Interviewer: This site mixes acidic and basic side chains with small alanines and glycines, on helices and loops. How does a binder pair those charges and still fit the shallow surface between them? The target is a bacterial MutT/nudix family protein, and the binder is a nanobody.

Target sequence: MPAGPAPGRVGVGVGVLVVHQGLVLLGRRLGAHGAGSWAAPGGALAFGEGLEACAARELHEETGLEARHYELGPYTSDVHAEAGRHDLTVFVVARGIVGTPARREPDRCEGWAWFPWDRWPQPLFAPLASLRAIGWRPGGA

Starting nanobody: QVQLVESGGGLVQAEGSLRLSCLVSGDIFSKAILGWYRQAPGKQREFVARIFKSGDTVYADSVRGRFTISKDNSKKTLYLQMGSLQPEDTAVYYCRLLYAHAYWGQGTQVTVSS

Structure prediction before any mutation:
């Protein structure tokens, strides 16, 4: 029954940037932190799990999608001192989409929609806001 | 020390069947995401099928309904049952394992003649 991580420890997660025809897949969060904000599919990196494995697993669990290609993107470091959180988020770009997005975790996400890379909805979940702020774009756009 | 060894490829007539196997050495088999990819001459390697730790499966549209991915954790073996084979299925088929790292097998040739 861990109530949470030890004070001062950094959490590690993966955000999956699903890119299809110039659009990115985002969903509006429900639940614990960041509720009401828009985020990419993703979640915590499990012990022993690699970044591509985490991206593939989280994408499938949350949306039912598969991607033919995964490539490493940038990372963000987000400190929420008042909440006692520090999360490192590694973004993984997923391309060559197989399937149609489904709302597989309805208590965590309102559903999925496609947005142009330059016209994201507001407000953004902190890691996605940080990603936007550094000015990074996926290759081949 | 993870090794992936594919077997079961060969020459088969159109509409025929083959079963590919991928034997995985090491203790990570049951924890990994496993899959099959293929590469036809002059083409990029493409996704065929994937099976998650949960047992959930995903297939490329081109093989859905004709191919079945499965695994046996006790034998540390991944399978691809291929039915209704067509000349377009001719390719080298590769086993892939995703865990802490990503691993590829060396491939097994499947040739479908008309």
């Amino acid at each position: 029954m861990p109530a949470g991580p030890a004070p001062g420890r950094v959490g590690v997660g993966v955000g999956v940037l699903v890119v299809h025809q110039g659009l990115v897949l985002l969903g509006r969060r429900l639940g614990a932190h960041g509720a009401g904000s828009w985020a990419a599919p993703g979640g915590a990196l499990a012990f022993g799990e690699g970044l591509e494995a985490c991206a593939a697993r989280e994408l499938h669990e949350e949306t039912g999608l598969e991607a033919r290609h995964y490539e490493l993107g940038p990372y963000t470091s987000d400190v929420h001192a008042e909440a006692g959180r520090h999360d490192l988020t590694v973004f993984v770009v997923a391309r060559g989409i197989v399937g149609t997005p489904a709302r597989r975790e309805p208590d965590r996400c309102e559903g999925w929609a496609w947005f142009p890379w330059d016209r994201w909805p507001q407000p953004l979940f902190a890691p996605l806001a940080s990603l936007r702020a550094i000015g990074w774009r996926p290759g081949g756009a | 020390q993870v090794q992936l060894v594919e077997s079961g490829g060969g020459l088969v007539q159109a509409e025929g069947s083959l079963r590919l196997s991928c034997l995985v050495s090491g203790d990570i088999f049951s924890k990994a995401i496993l899959g099959w990819y293929r590469q036809a001459p002059g083409k990029q390697r493409e996704f065929v099928a994937r099976i998650f730790k949960s047992g959930d499966t995903v297939y490329a549209d081109s093989v859905r309904g004709r191919f079945t991915i499965s695994k046996d954790n006790s034998k540390k073996t991944l399978y691809l049952q291929m039915g209704s084979l067509q000349p377009e299925d001719t390719a080298v088929y590769y086993c892939r394992l995703l865990y802490a790292h990503a691993y590829w097998g060396q491939g097994t040739q499947v040739t479908v003649s008309s």

Designer: That is the problem each mutation faces. The structures and binding effects here are all computed and would need confirming by experiment. Numbering runs sequentially along each chain, without an antibody scheme.

Interviewer: With p.Arg50Tyr in the binder's CDR2, is binding tightened or loosened?

Designer: Greatly loosened, by the look of the prediction. Arg50 lies against target Glu66 and forms a salt bridge with it. Tyrosine gives no reliable pose, plausibly because a neutral ring cannot replace that charge pairing. Arg50 stays.

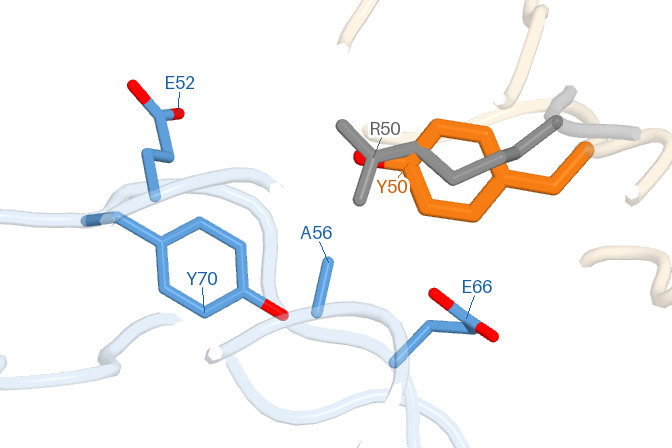
Position 50 in p.Arg50Tyr near target Glu52, Ala56, Glu66 and Tyr70, with the old side chain gray, the new orange and target residues blue. Only one of the repeated predictions is pictured each time, with dashes for its possible hydrogen bonds; the text follows the consensus of the predictions, so the two can differ.

Interviewer: Should I expect p.Ala100Pro, in CDR3, to leave binding intact or change it?

Designer: Change it, much for the worse, as modelled. Ala100 only grazes the target loop of Gly48, Glu49 and Gly50, yet proline leaves the pose uncertain. Its ring restricts the backbone and may distort CDR3, so alanine stays.

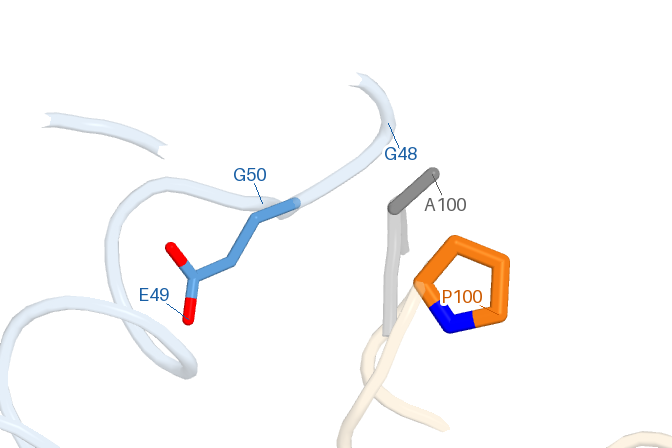
The p.Ala100Pro site beside target Gly48, Glu49 and Gly50.

Interviewer: Does p.Tyr99Ser, next door, strengthen or weaken the complex?

Designer: Neither, in the prediction. Serine gives up tyrosine's packing on target Gly48 but keeps the backbone-to-backbone hydrogen bond with target Gly50, which needs no particular side chain. The starting design remains the running best.

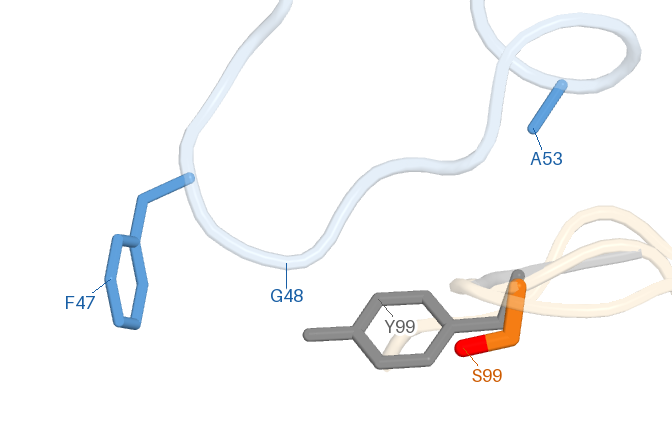
The p.Tyr99Ser site with target Phe47, Gly48 and Ala53.

Interviewer: Does p.Lys53Ala, in CDR2, make the binder less effective?

Designer: No, it is predicted to be more effective. Neither lysine nor alanine holds a steady contact with the target, so the contacts don't explain the gain. This becomes the running best.

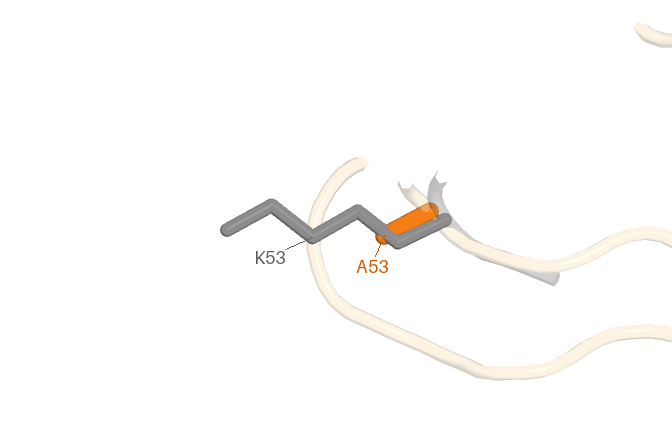
The p.Lys53Ala site, with no target residue near enough to draw.

Interviewer: Does p.Tyr99Gly strengthen binding?

Designer: No, computed binding gets weaker. In the new running best, Tyr99 rests on target Gly48 and Glu49 and hydrogen-bonds to the backbone of target Phe47. Glycine keeps only the backbone bond to Gly50. The ring may matter more now than in the serine round, and glycine may also loosen the loop. Tyr99 stays.

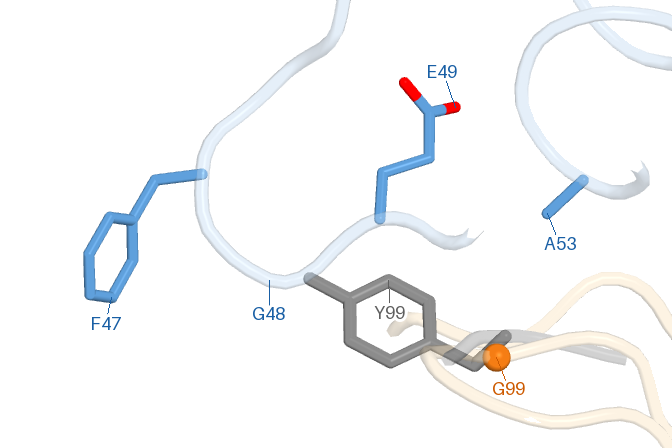
The p.Tyr99Gly site with target Phe47, Gly48, Glu49 and Ala53.

Interviewer: With p.Leu98Tyr, in CDR3, is binding tightened or loosened?

Designer: Sharply loosened, the model suggests. Leu98 nestles against Glu52 and Ala53 on a target helix, whereas tyrosine yields no trustworthy pose. The larger, rigid ring probably does not fit there, and leucine is kept.

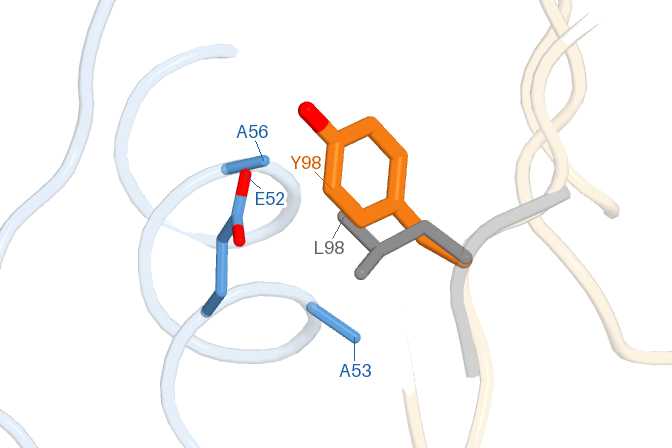
The p.Leu98Tyr variant laid onto the earlier design's pose, with target Glu52, Ala53 and Ala56.

Interviewer: Should I expect p.Arg96Gln, also in CDR3, to leave binding intact?

Designer: No, expect a large change for the worse. Arg96 forms a salt bridge with target Glu52, and with glutamine the complex has no dependable pose. Glutamine is polar but shorter and uncharged, so I infer that this acid needs a positive partner. Arg96 stays.

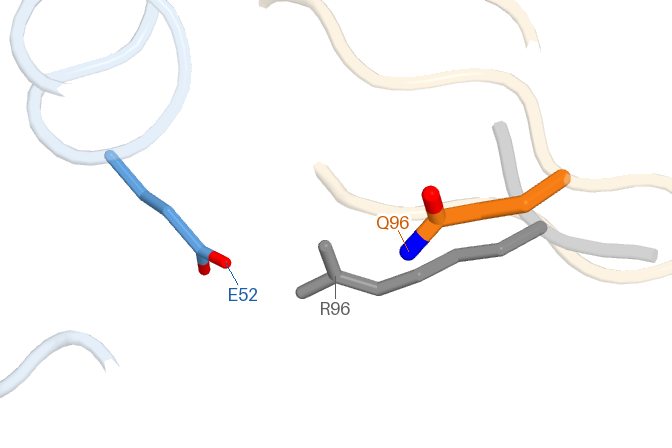
The p.Arg96Gln site facing target Glu52.

Interviewer: Does p.Val58Ile, in CDR2, strengthen or weaken the complex?

Designer: It is predicted to do neither. Valine sits against target Glu66, and isoleucine's extra carbon also reaches His60. The added contact brings no evident benefit, so the running best keeps valine.

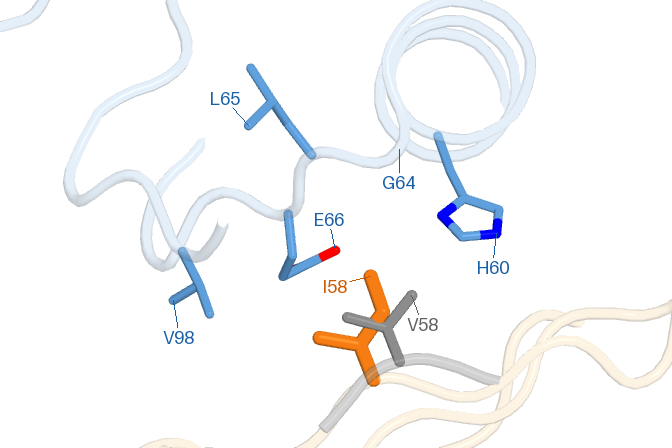
The p.Val58Ile site with target His60, Gly64, Leu65 and Glu66.

Interviewer: Does p.Phe52Tyr, in the same loop, make the binder less effective?

Designer: No, far more effective, by prediction. Phenylalanine lies on target Arg57 and His60. Tyrosine lies on His60 and Glu66 and hydrogen-bonds to Glu66. Binder Phe47, in the framework, and Arg50 lose their packing on that glutamate, though the salt bridge survives. The new hydroxyl bond seems to outweigh those losses, and this becomes the running best.

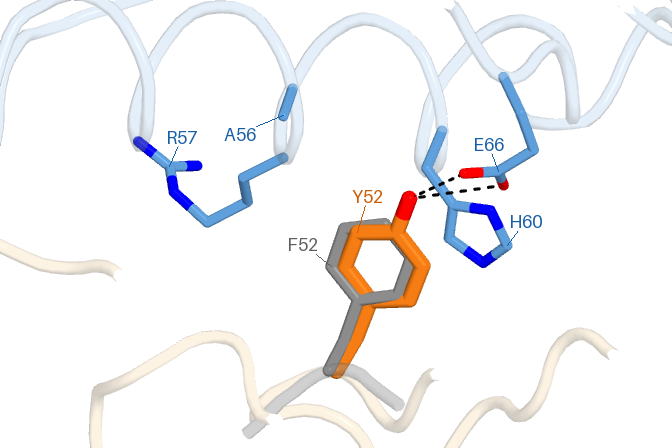
The p.Phe52Tyr site with target Ala56, Arg57, His60 and Glu66.

Interviewer: Does p.Tyr99Leu strengthen binding?

Designer: No, modelled binding gets weaker. Leucine keeps the backbone bond to target Gly50 but loses the hydrogen bond to target Phe47 and the packing on Gly48 and Glu49. A branched hydrophobic group apparently cannot cover this loop as a flat ring does. Tyrosine stays.

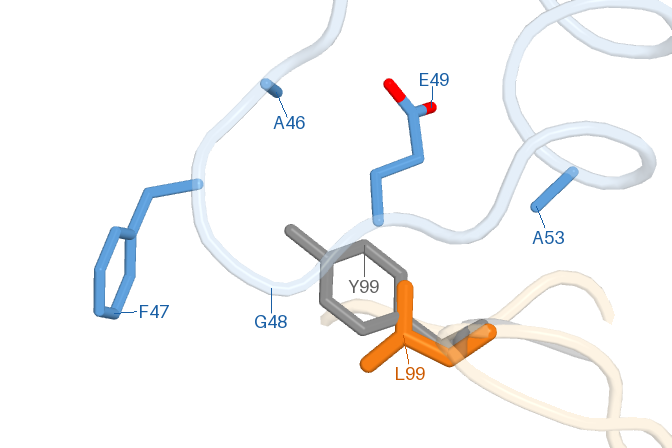
The p.Tyr99Leu site along target residues Ala46 to Glu49, with Ala53.

Interviewer: With p.Leu98Arg, is binding tightened or loosened?

Designer: Much loosened, going by the prediction. Arginine gains a salt bridge with target Glu52 but gives up leucine's packing on Glu52 and Ala53. Binder Arg96 already pairs with that acid, so another charge may add little. Together with the tyrosine result, this suggests a spot for a compact nonpolar group. Leucine stays.

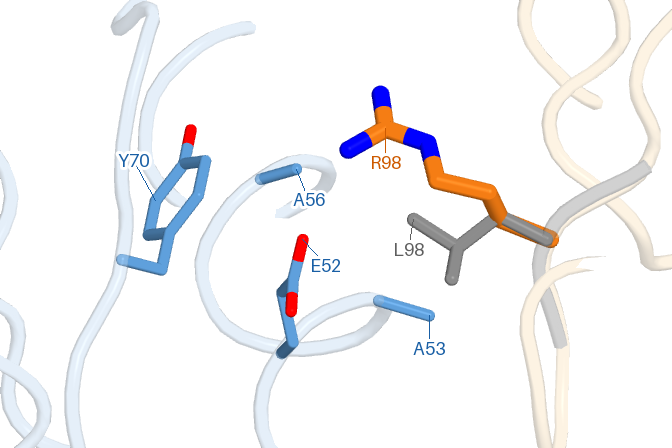
The p.Leu98Arg site with target Glu52, Ala53, Ala56 and Tyr70.

Interviewer: Should I expect p.Tyr99Gln to leave binding intact or change it?

Designer: Expect a change for the worse. Glutamine keeps the bond to target Gly50 and hydrogen-bonds to the backbone of Gly48 instead of Phe47, but no longer packs on Gly48 or Glu49. Hydrogen bonding alone seems not to replace the ring, so tyrosine remains.

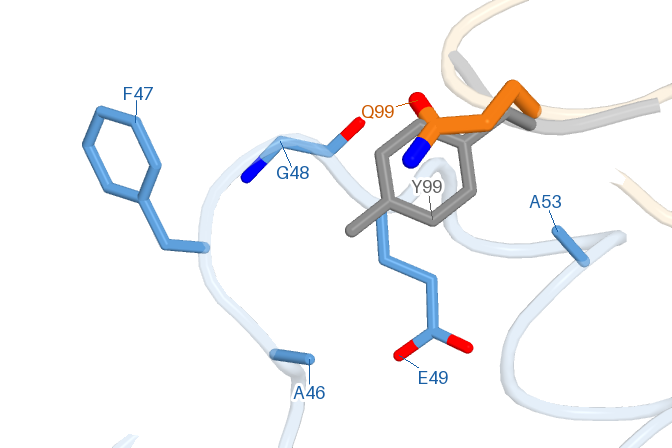
The p.Tyr99Gln site near target Ala46, Phe47, Gly48, Glu49 and Ala53.

Interviewer: Does p.Tyr99Trp strengthen or weaken the complex?

Designer: Strengthens it, as computed. Like glutamine, tryptophan trades the hydrogen bond to target Phe47 for one to the Gly48 backbone and keeps the Gly50 bond. It also preserves the packing on Gly48 and Glu49. A broad ring carrying its own donor plausibly suits the backbone that glycine leaves exposed. This is the new running best.

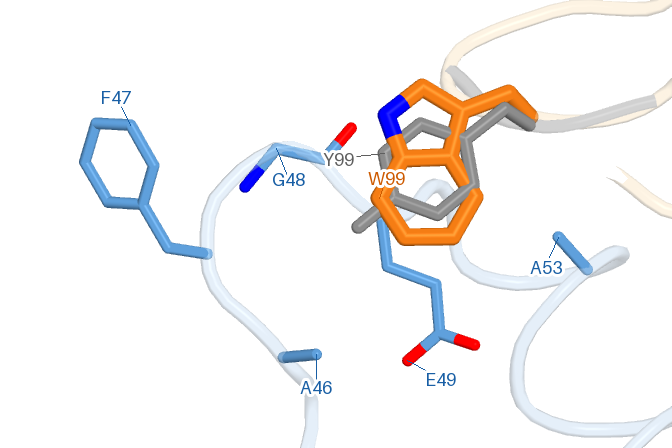
The p.Tyr99Trp site beside target Ala46, Phe47, Gly48, Glu49 and Ala53.

Interviewer: Does p.Asp56Pro, in CDR2, make the binder less effective?

Designer: Yes, far less effective in the model. Aspartate packs against target His60, hydrogen-bonds to it and forms a salt bridge with target Arg104. Proline retains only the packing. Losing the carboxylate probably accounts for much of this, though backbone strain could contribute. Asp56 stays.

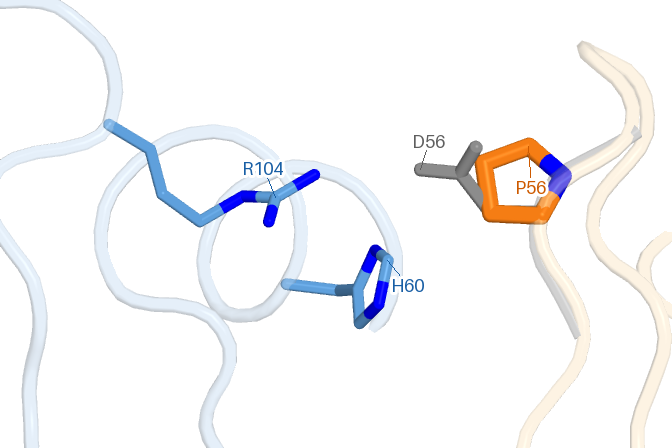
The p.Asp56Pro site with target His60 and Arg104.

Interviewer: Does p.Tyr52Phe strengthen binding?

Designer: No, predicted binding gets much weaker. The ring returns to target Arg57 and His60, losing both its packing and its hydrogen bond with Glu66. Only the hydroxyl differs, which supports crediting it for the earlier gain. Tyr52 stays.

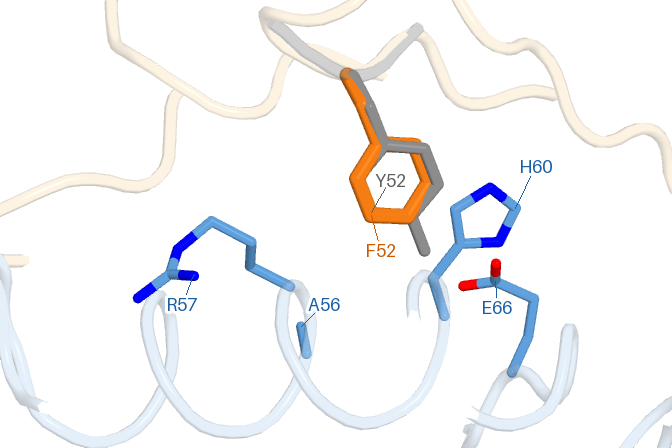
The p.Tyr52Phe site with target Ala56, Arg57, His60 and Glu66.

Interviewer: Which design comes out best overall?

Designer: The one carrying p.Phe52Tyr/p.Lys53Ala/p.Tyr99Trp. It is predicted to bind far better than the start, with a confidently modelled interface.

Final nanobody: QVQLVESGGGLVQAEGSLRLSCLVSGDIFSKAILGWYRQAPGKQREFVARIYASGDTVYADSVRGRFTISKDNSKKTLYLQMGSLQPEDTAVYYCRLLWAHAYWGQGTQVTVSS

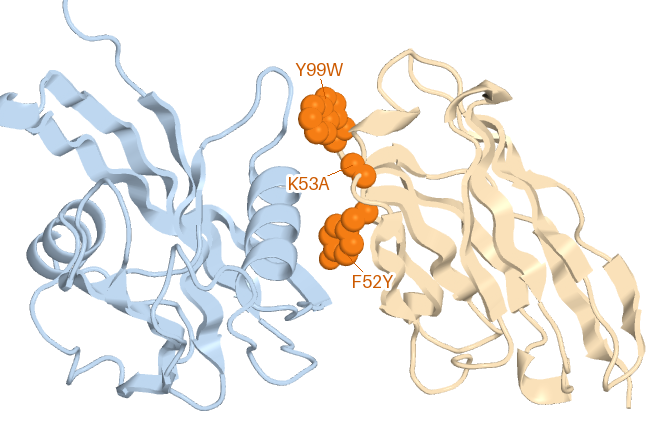
The whole final complex, with the target pale blue, the binder pale orange and the side chains that differ from the start as orange spheres.

Interviewer: So what does this target want from a binder?

Designer: The predictions favor matched charges: binder Arg50 for target Glu66, Arg96 for Glu52, and Asp56 for His60 and Arg104. They also favor aromatic rings that donate hydrogen bonds, with Tyr52 reaching target Glu66 and Trp99 covering Gly48 and Glu49 while its backbone pairs with Gly50.

Between those anchors, they favor compact nonpolar groups: Leu98 against target Glu52 and Ala53, and valine or isoleucine at binder position 58. Binder Ile33, in CDR1, rests on target Ala53, Ala56 and Arg57, but is untested. Alanine is preferred to lysine at binder position 53, for unclear reasons.

On the binder, the predictions argue against neutralizing the paired charges, proline at 56 or 100, a bulky ring or positive charge at 98, and removing the hydroxyl at 52. Once Ala53 is in place, they also disfavor giving up the ring at 99.